Side-chain recognition between a minibinder and a hydrogenase maturation protease

The target is a hydrogenase maturation protease from an Acidobacteriota bacterium, and the sequence used may represent one domain of the protein.

Target sequence: MTTAIYGIGNILMGDDGAGPAVIRHLSAHYTLGDGAVLEDLGTPSLDLPSYLIGYDKVVFIDAVAADAPPGTIRVYSRDEITAVAPGIRISPHEPSINDALIILDFAGNAPRDVVLVGIVPETLDGGIALSQAVADAVPRAAEVVMRELQFLM

The site spans two helical stretches of the target and their adjoining loops, with a pair of strand residues alongside. The binder is an 83-residue miniprotein whose starting form cannot be placed on the target with any confidence.

Starting binder: GYYVEVRKDGDVAYLFLRDPDGDEVGSAELEFDPDSSDDEDELRRERLLAGAAAAQLAIDNGITDIATRRRQFREAMDAYDAQ

Co-folded model of the target and the binder:
């Protein structure tokens, strides 16, 4: 089984840097096995689908809009990502995670398993610092990612 | 290296995987809905599909290198737009 763990977000836009921050935390504190790739994608734009091809499982980490306090962690299955696409924020002019999955399903090369670990932001206004609530969530989100990797064991 | 050539003919796009000498090593075709509009969202979808098809064509022909598949995805999108 091949697995990719991708952080998405713009580190210059406040809590939109949550995904990249979790990747940095995972890299610093965890050892992943062979067959797993850990990568900060930043804002992949139109290239997003190309990062998914060839993997059995993809775990995304991203800031998500939800009616919950900042720093709340939500885990979305493949079907939930598809069902809640209007509520998951990605640039309106670029493929969302949902858009990428729909394209790859149509082409026949989507991963069999996709999970989104979403972190509710406090602010997406400019700046490189995470809010305290999101910064505190980073280690907890990393633990959630590691649990999702072990779920298939 | 290996590269992808794209040709559009009506509502069908033909993709050809070629070796460095220009010889075809694989091909695929995409048929699009003839009722599709030419709005920006549909054109974006078509180019993304061309990219995904090119990457699958590479896989089907034994190209396992991830960087090559990502490059061919981008190449096919760009070639599709140039038509």
């Amino acid at each position: 089984m091949t697995t990719a763990i991708y952080g998405i977000g713009n580190i210059l836009m406040g809590d939109d840097g949550a995904g990249p921050a979790v990747i940095r935390h995972l890299s610093a504190h965890y050892t992943l096995g062979d067959g797993a790739v850990l990568e900060d994608l930043g804002t992949p734009s139109l290239d997003l689908p190309s990062y998914l091809i060839g993997y059995d499982k993809v775990v995304f980490i991203d800031a998500v809009a939800a009616d919950a306090p900042p720093g709340t962690i939500r885990v979305y299955s493949r079907d939930e990502i598809t069902a809640v696409a209007p509520g998951i924020r990605i640039s309106p002019h670029e493929p969302s995670i949902n858009d990428a999955l729909i394209i790859l399903d149509f082409a026949g090369n989507a991963p069999r398993d996709v999970v989104l670990v979403g972190i509710v932001p406090e602010t997406l206004d400019g700046g490189i610092a995470l809010s305290q609530a999101v910064a505190d969530a980073v280690p907890r989100a990393a633990e959630v990612v590691m649990r999702e990797l072990q779920f298939l064991m | 290296g290996y590269y992808v050539e794209v040709r559009k003919d009506g509502d069908v796009a033909y993709l050809f995987l070629r070796d460095p000498d220009g010889d075809e090593v694989g091909s695929a075709e995409l048929e699009f809905d003839p009722d599709s509009s030419d709005d920006e969202d549909e054109l974006r979808r078509e180019r993304l599909l061309a990219g995904a098809a090119a990457a699958q064509l590479a896989i089907d022909n034994g190209i396992t290198d991830i960087a090559t598949r990502r490059r061919q995805f981008r190449e096919a999108m760009d070639a599709y737009d140039a038509q």

All structures and binding effects described here are computed estimates, and experiments would be needed to confirm them. Each variant is made from the best design so far, called the baseline, and is compared with it.

1. With A53L, the binder is predicted to hold the target more firmly. The complex now takes on a defined arrangement, in which the new leucine, on the binder's first helix, rests against target A107. Leucine reaches farther than alanine, and the added nonpolar surface plausibly helps the helix settle in one place. A53L enters the baseline.

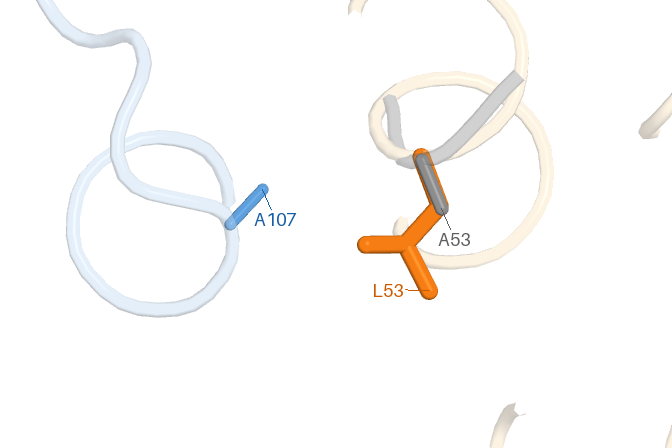
A53L is shown near target A107, with the old side chain in gray, the new one in orange and the target in blue. These views use one predicted model apiece and draw its polar contacts as dashes; only those that persist from model to model count as bonds in the text.

2. After R44Y+R47S, the binder is expected to hold on to the target far more loosely than the baseline does, and it no longer docks reliably. Both positions lie in the first helix. In the baseline, binder R44 lies against target L46 and H93, hydrogen-bonds to the backbone of P92 and forms a salt bridge with D99, whereas binder R47 only grazes target L46. Tyrosine cannot replace that positive charge, a possible source of the damage, but the two changes are not tested apart. Both are discarded.

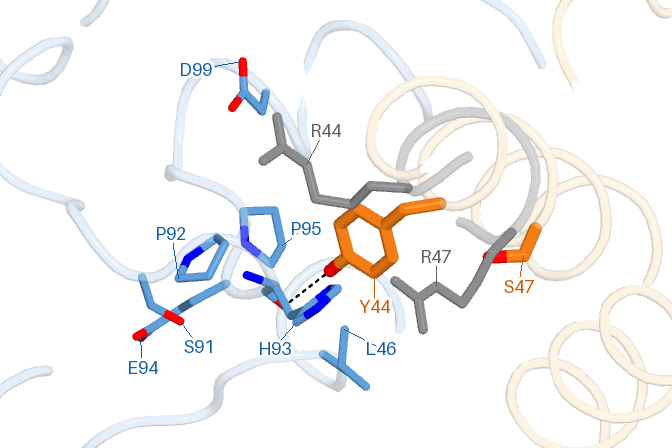
R44Y+R47S is shown with target L46, P92, H93, D99 and their neighbors.

3. L48R+F73Y is, by prediction, a probable impairment. Binder L48, in the first helix, sits among target L46, P49, P95 and I103, and arginine loses both proline contacts. In the second helix, tyrosine preserves the contacts of binder F73 with target P49 and S50 and adds a hydrogen bond to the backbone of target L46. Placing a charge in a nonpolar cluster may cost more than that bond repays, although either change could be responsible. The baseline stands.

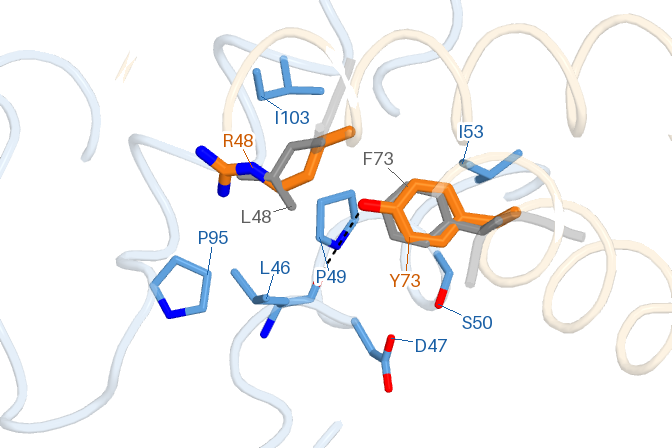
L48R+F73Y is shown among target residues including L46, P49, S50, P95 and I103.

4. Introducing R47M into the binder increases its predicted affinity for the target. The first-helix arginine makes only glancing contact with target L46, and methionine has no persistent partner on the target at all, so the contacts do not explain the gain. An indirect effect of removing the charge is conceivable. R47M is carried forward with A53L.

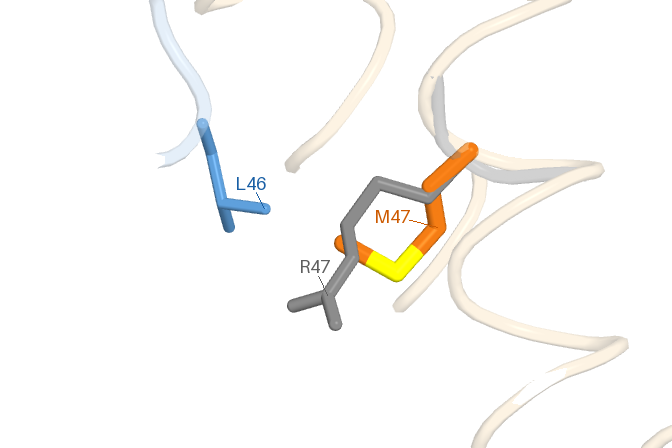
R47M is shown beside target L46.

5. Binding is computed for I66R, which neither helps nor hurts. In the binder's second helix, isoleucine scarcely reaches target Y55, while the longer arginine lies against it. Elsewhere, however, the salt bridge between binder R70 and target E39 disappears. The gain and the loss may cancel, and the baseline keeps I66.

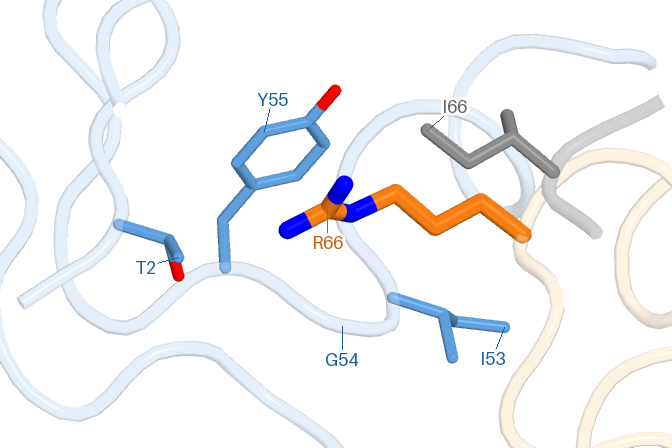
I66R is shown with target T2, I53, G54 and Y55.

6. With R69Y, the modelled binder holds the target far less firmly and has no dependable placement. Binder R69, in the second helix, only brushes target I53 and G54 in the baseline, too little contact to account for so large an effect. A rigid aromatic ring may fit poorly where a flexible, charged chain is accommodated. R69 is retained.

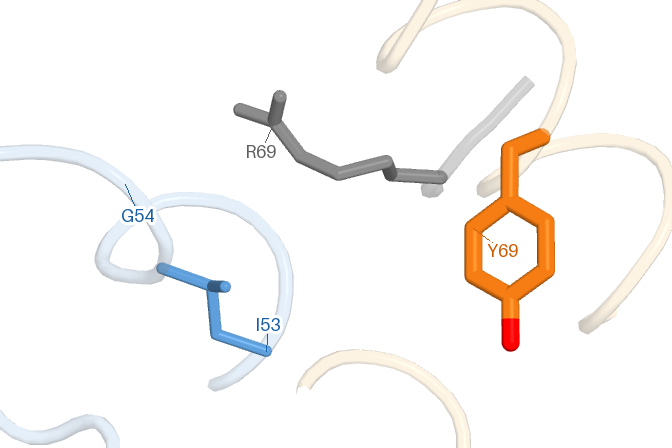
R69Y is laid onto the earlier design's pose, beside target I53 and G54.

7. After A52V+L53I, the predicted grip on the target is looser than that of the baseline. Binder A52, in the first helix, makes a backbone hydrogen bond to target N109. Valine instead touches target I53, I103, L104 and A107, while the isoleucine next to it loses the leucine's contact with target A107. Both new side chains branch close to the backbone, which helices tend to disfavor, and together they may shift how this helix sits. Their separate effects are unknown, and neither is kept.

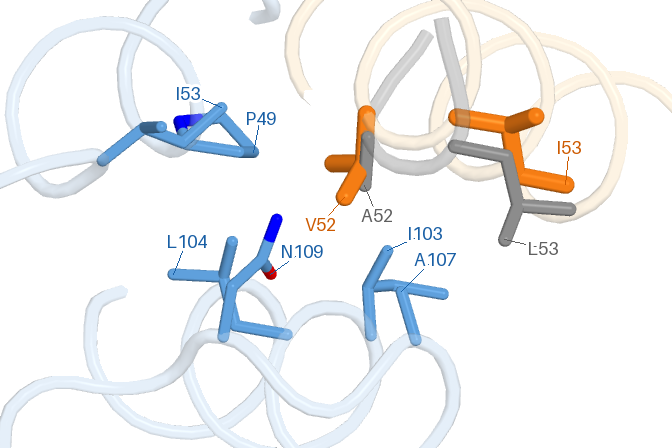
A52V+L53I is shown with target P49, I53, I103, L104, A107 and N109.

8. F73L is computed to be a probable impairment, and a large one. The ring of binder F73 lies against target P49 and S50, whereas with leucine no convincing complex emerges. Aromatic faces pair well with proline rings, and leucine, though also hydrophobic, presumably lacks the breadth and flatness this surface calls for. F73 stays.

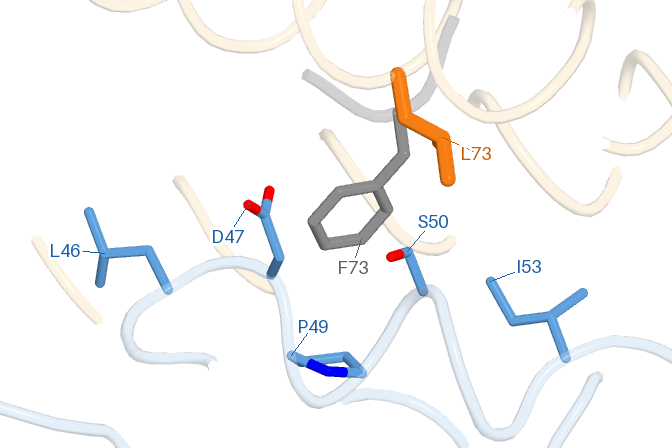
F73L is laid onto the earlier design's pose, near target L46, D47, P49, S50 and I53.

9. Introducing L49I leaves the binder's predicted affinity essentially unchanged. Leucine at this first-helix position contacts target I103 and F106, and isoleucine keeps only F106. Nonpolar contact with that aromatic ring may be enough here, even with a differently branched side chain. With nothing gained, the change is set aside.

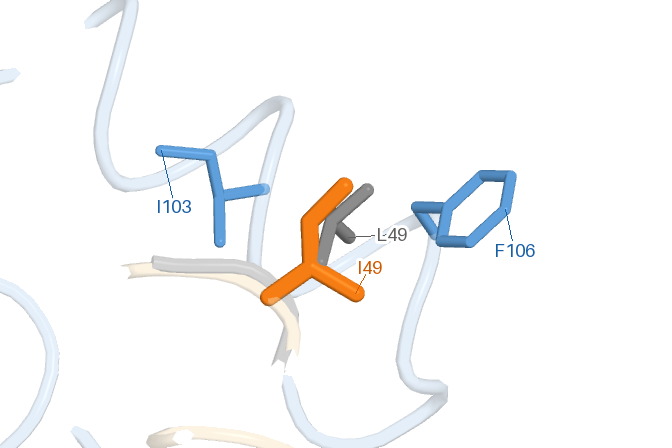
L49I is shown with target I103 and F106.

10. Binding is modelled for L48I+L53F, which hurts it. Isoleucine at binder position 48 keeps target P49 and I103 but loses L46 and P95. Phenylalanine at binder position 53 still meets target A107, and binder F73 gains a contact with target I53. Poorer filling of the nonpolar cluster around position 48 is a reasonable explanation, though the bulk of the new ring could also contribute. The pair is dropped.

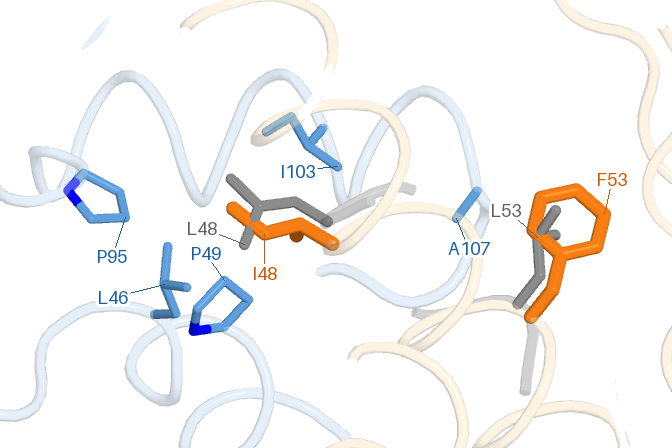
L48I+L53F is shown with target L46, P49, P95, I103 and A107.

11. With L48M+L49M, the binder is expected to hold the target more firmly. The methionines keep the partners of the leucines they replace: target L46, P49, P95 and I103 for binder M48, and target I103 and F106 for binder M49. The new contacts arise elsewhere, as binder L53 and L30, the latter on the third strand, both come against target F106. Flexible, unbranched side chains may let the surfaces settle closer together, although the credit cannot be divided between the changes. Both join the baseline.

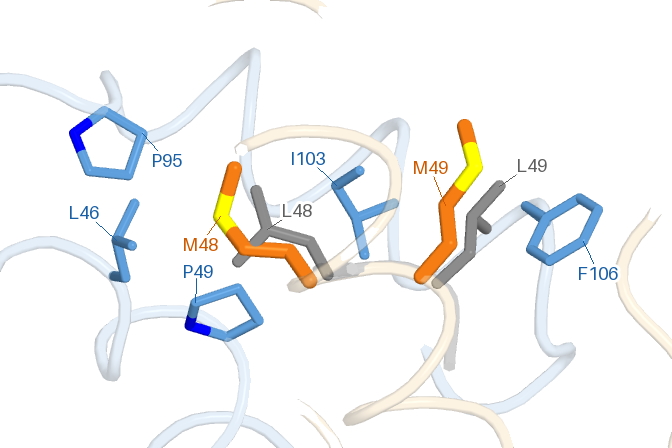
L48M+L49M is shown with target L46, P49, P95, I103 and F106.

12. After I66R is made in this new baseline, the binder is predicted to hold on about as tightly as before. Arginine again turns a marginal contact with target Y55 into a fuller one, and this time it also hydrogen-bonds to the backbone of target G54. Binder R70 again loses its salt bridge to target E39, which suggests a recurring trade between the two nearby arginines. The change is not adopted.

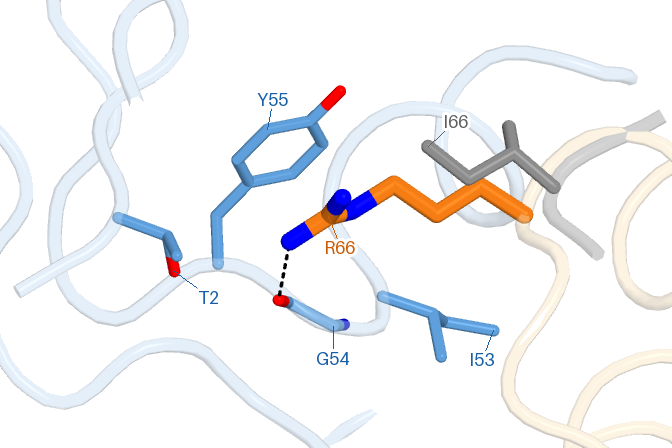
I66R is shown near target T2, I53, G54 and Y55.

13. M49Y is, in the calculation, a probable wash. Tyrosine lies against target I103 and F106 just as methionine does. Binder position 49 appears to accept either an aliphatic chain or an aromatic ring, perhaps because each offers nonpolar surface to target F106. The baseline keeps M49.

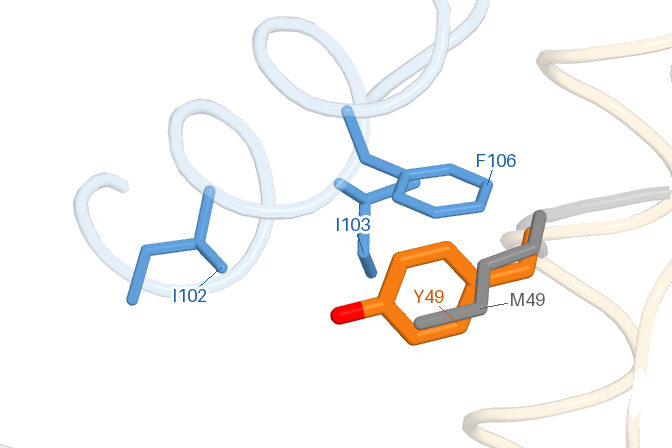
M49Y is shown with target I102, I103 and F106.

14. Introducing R44K leaves the computed affinity about the same. In this baseline, binder R44 simply rests on target L46, without the polar contacts seen earlier, and lysine does likewise. Both offer a flexible hydrocarbon stem with a positive tip, which probably makes them interchangeable here. R44 remains.

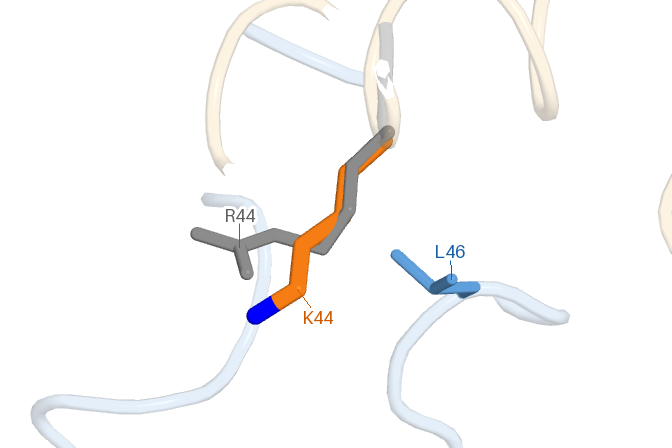
R44K is shown beside target L46.

15. Binding is predicted for A52Y, which hurts it severely. The baseline has a backbone hydrogen bond between binder A52 and target N109, whereas the variant finds no well-defined position on the target. Such a bond implies a close approach of the first helix, probably leaving too little room for tyrosine. The setback with the valine-containing pair is consistent with that reading. A52 is kept.

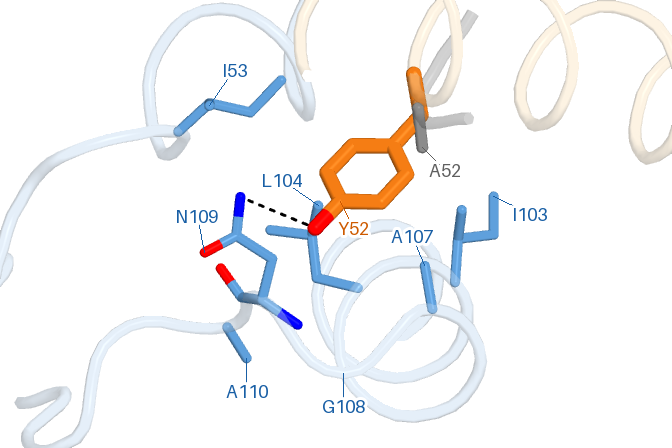
A52Y is shown among target residues including I53, I103, L104, A107 and N109.

16. With F73W, the modelled binder holds the target less firmly. Tryptophan retains target P49 and S50 and also reaches target I53. Elsewhere, binder M49 parts from target I103, binder L53 from target A107, and binder R70 from target S50. The larger ring seems to gain its local contact by disturbing the fit of both helices. F73 is retained.

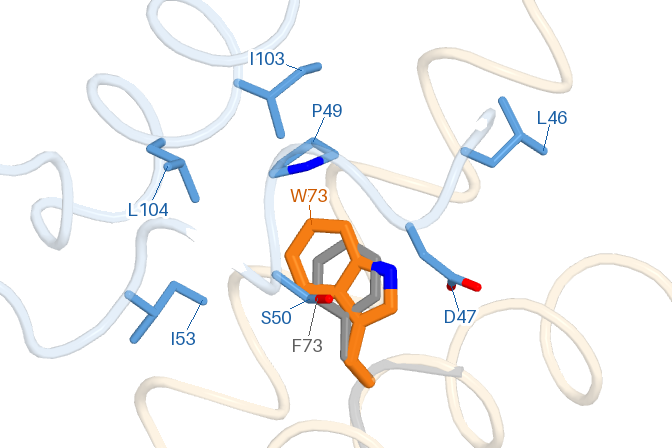
F73W is shown among target residues including P49, S50, I53 and I103.

17. After M49G+L53I, the binder is expected to hold on more loosely than the baseline does. Glycine, having no side chain, gives up target F106 and hardly reaches I103. Isoleucine at binder position 53 only skims target F106 and A107, both of which leucine contacts well. Thinner nonpolar packing is the likely cause, and glycine may also loosen the first helix, but neither change is isolated. Both are rejected.

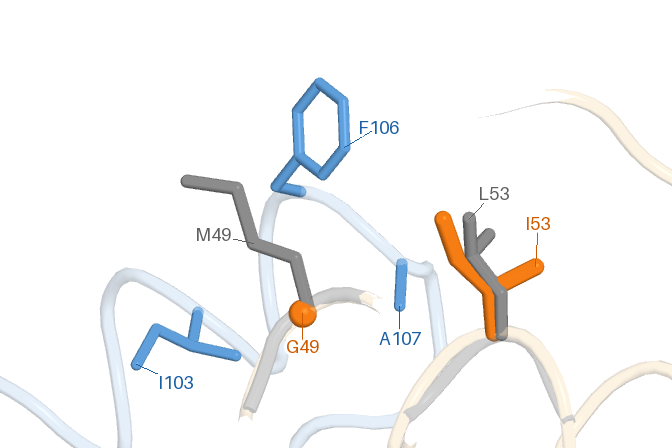
M49G+L53I is shown with target I103, F106 and A107.

The best design overall is variant 11, which carries R47M+L48M+L49M+A53L. It is predicted to bind far better than the starting design, and its interface is modelled with confidence.

Final binder: GYYVEVRKDGDVAYLFLRDPDGDEVGSAELEFDPDSSDDEDELRREMMMAGALAAQLAIDNGITDIATRRRQFREAMDAYDAQ

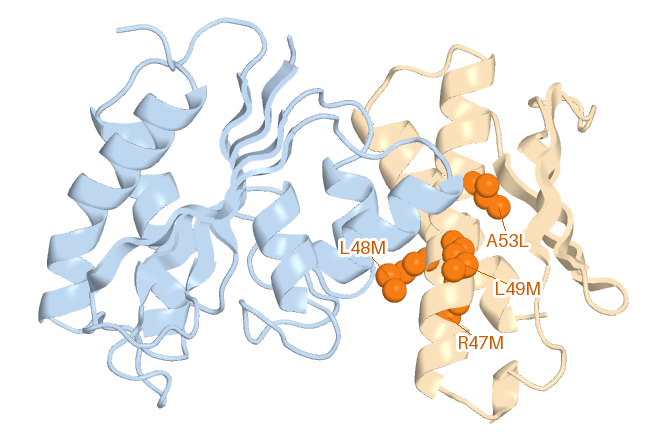
The final complex is shown with the target in pale blue, the binder in pale orange and the side chains that differ from the start as orange spheres.

The predictions favor a binder whose first helix covers the nonpolar surface formed by target L46, P49, P95, I103, F106 and A107. Methionines at binder positions 48 and 49 do well together, with leucine at 53 and support from L30. Position 49 tolerates several sizeable side chains with nonpolar surface. Position 52 is best left as alanine, close to target N109, which also hydrogen-bonds with binder Q56. Binder position 44 accepts arginine or lysine, and 47 prefers methionine to arginine for reasons the contacts do not reveal.

On the second helix, the predictions favor phenylalanine at 73, against target P49 and S50, over both leucine and tryptophan. Arginines supply the surrounding polar contacts in the final model: binder R69 hydrogen-bonds to the backbone of target I53, binder R70 engages target Y6 and E39, and binder R74 pairs with target D47. Binder M77 adds packing on target L46, though positions 70, 74 and 77 are not tested directly.

The changes to avoid, on these predictions, are tyrosine at binder position 52 or 69, the pair R44Y+R47S, and the combinations that put arginine or isoleucine at 48, glycine at 49, valine at 52, or isoleucine or phenylalanine at 53. A new contact is best judged together with whatever it displaces across the rest of the interface.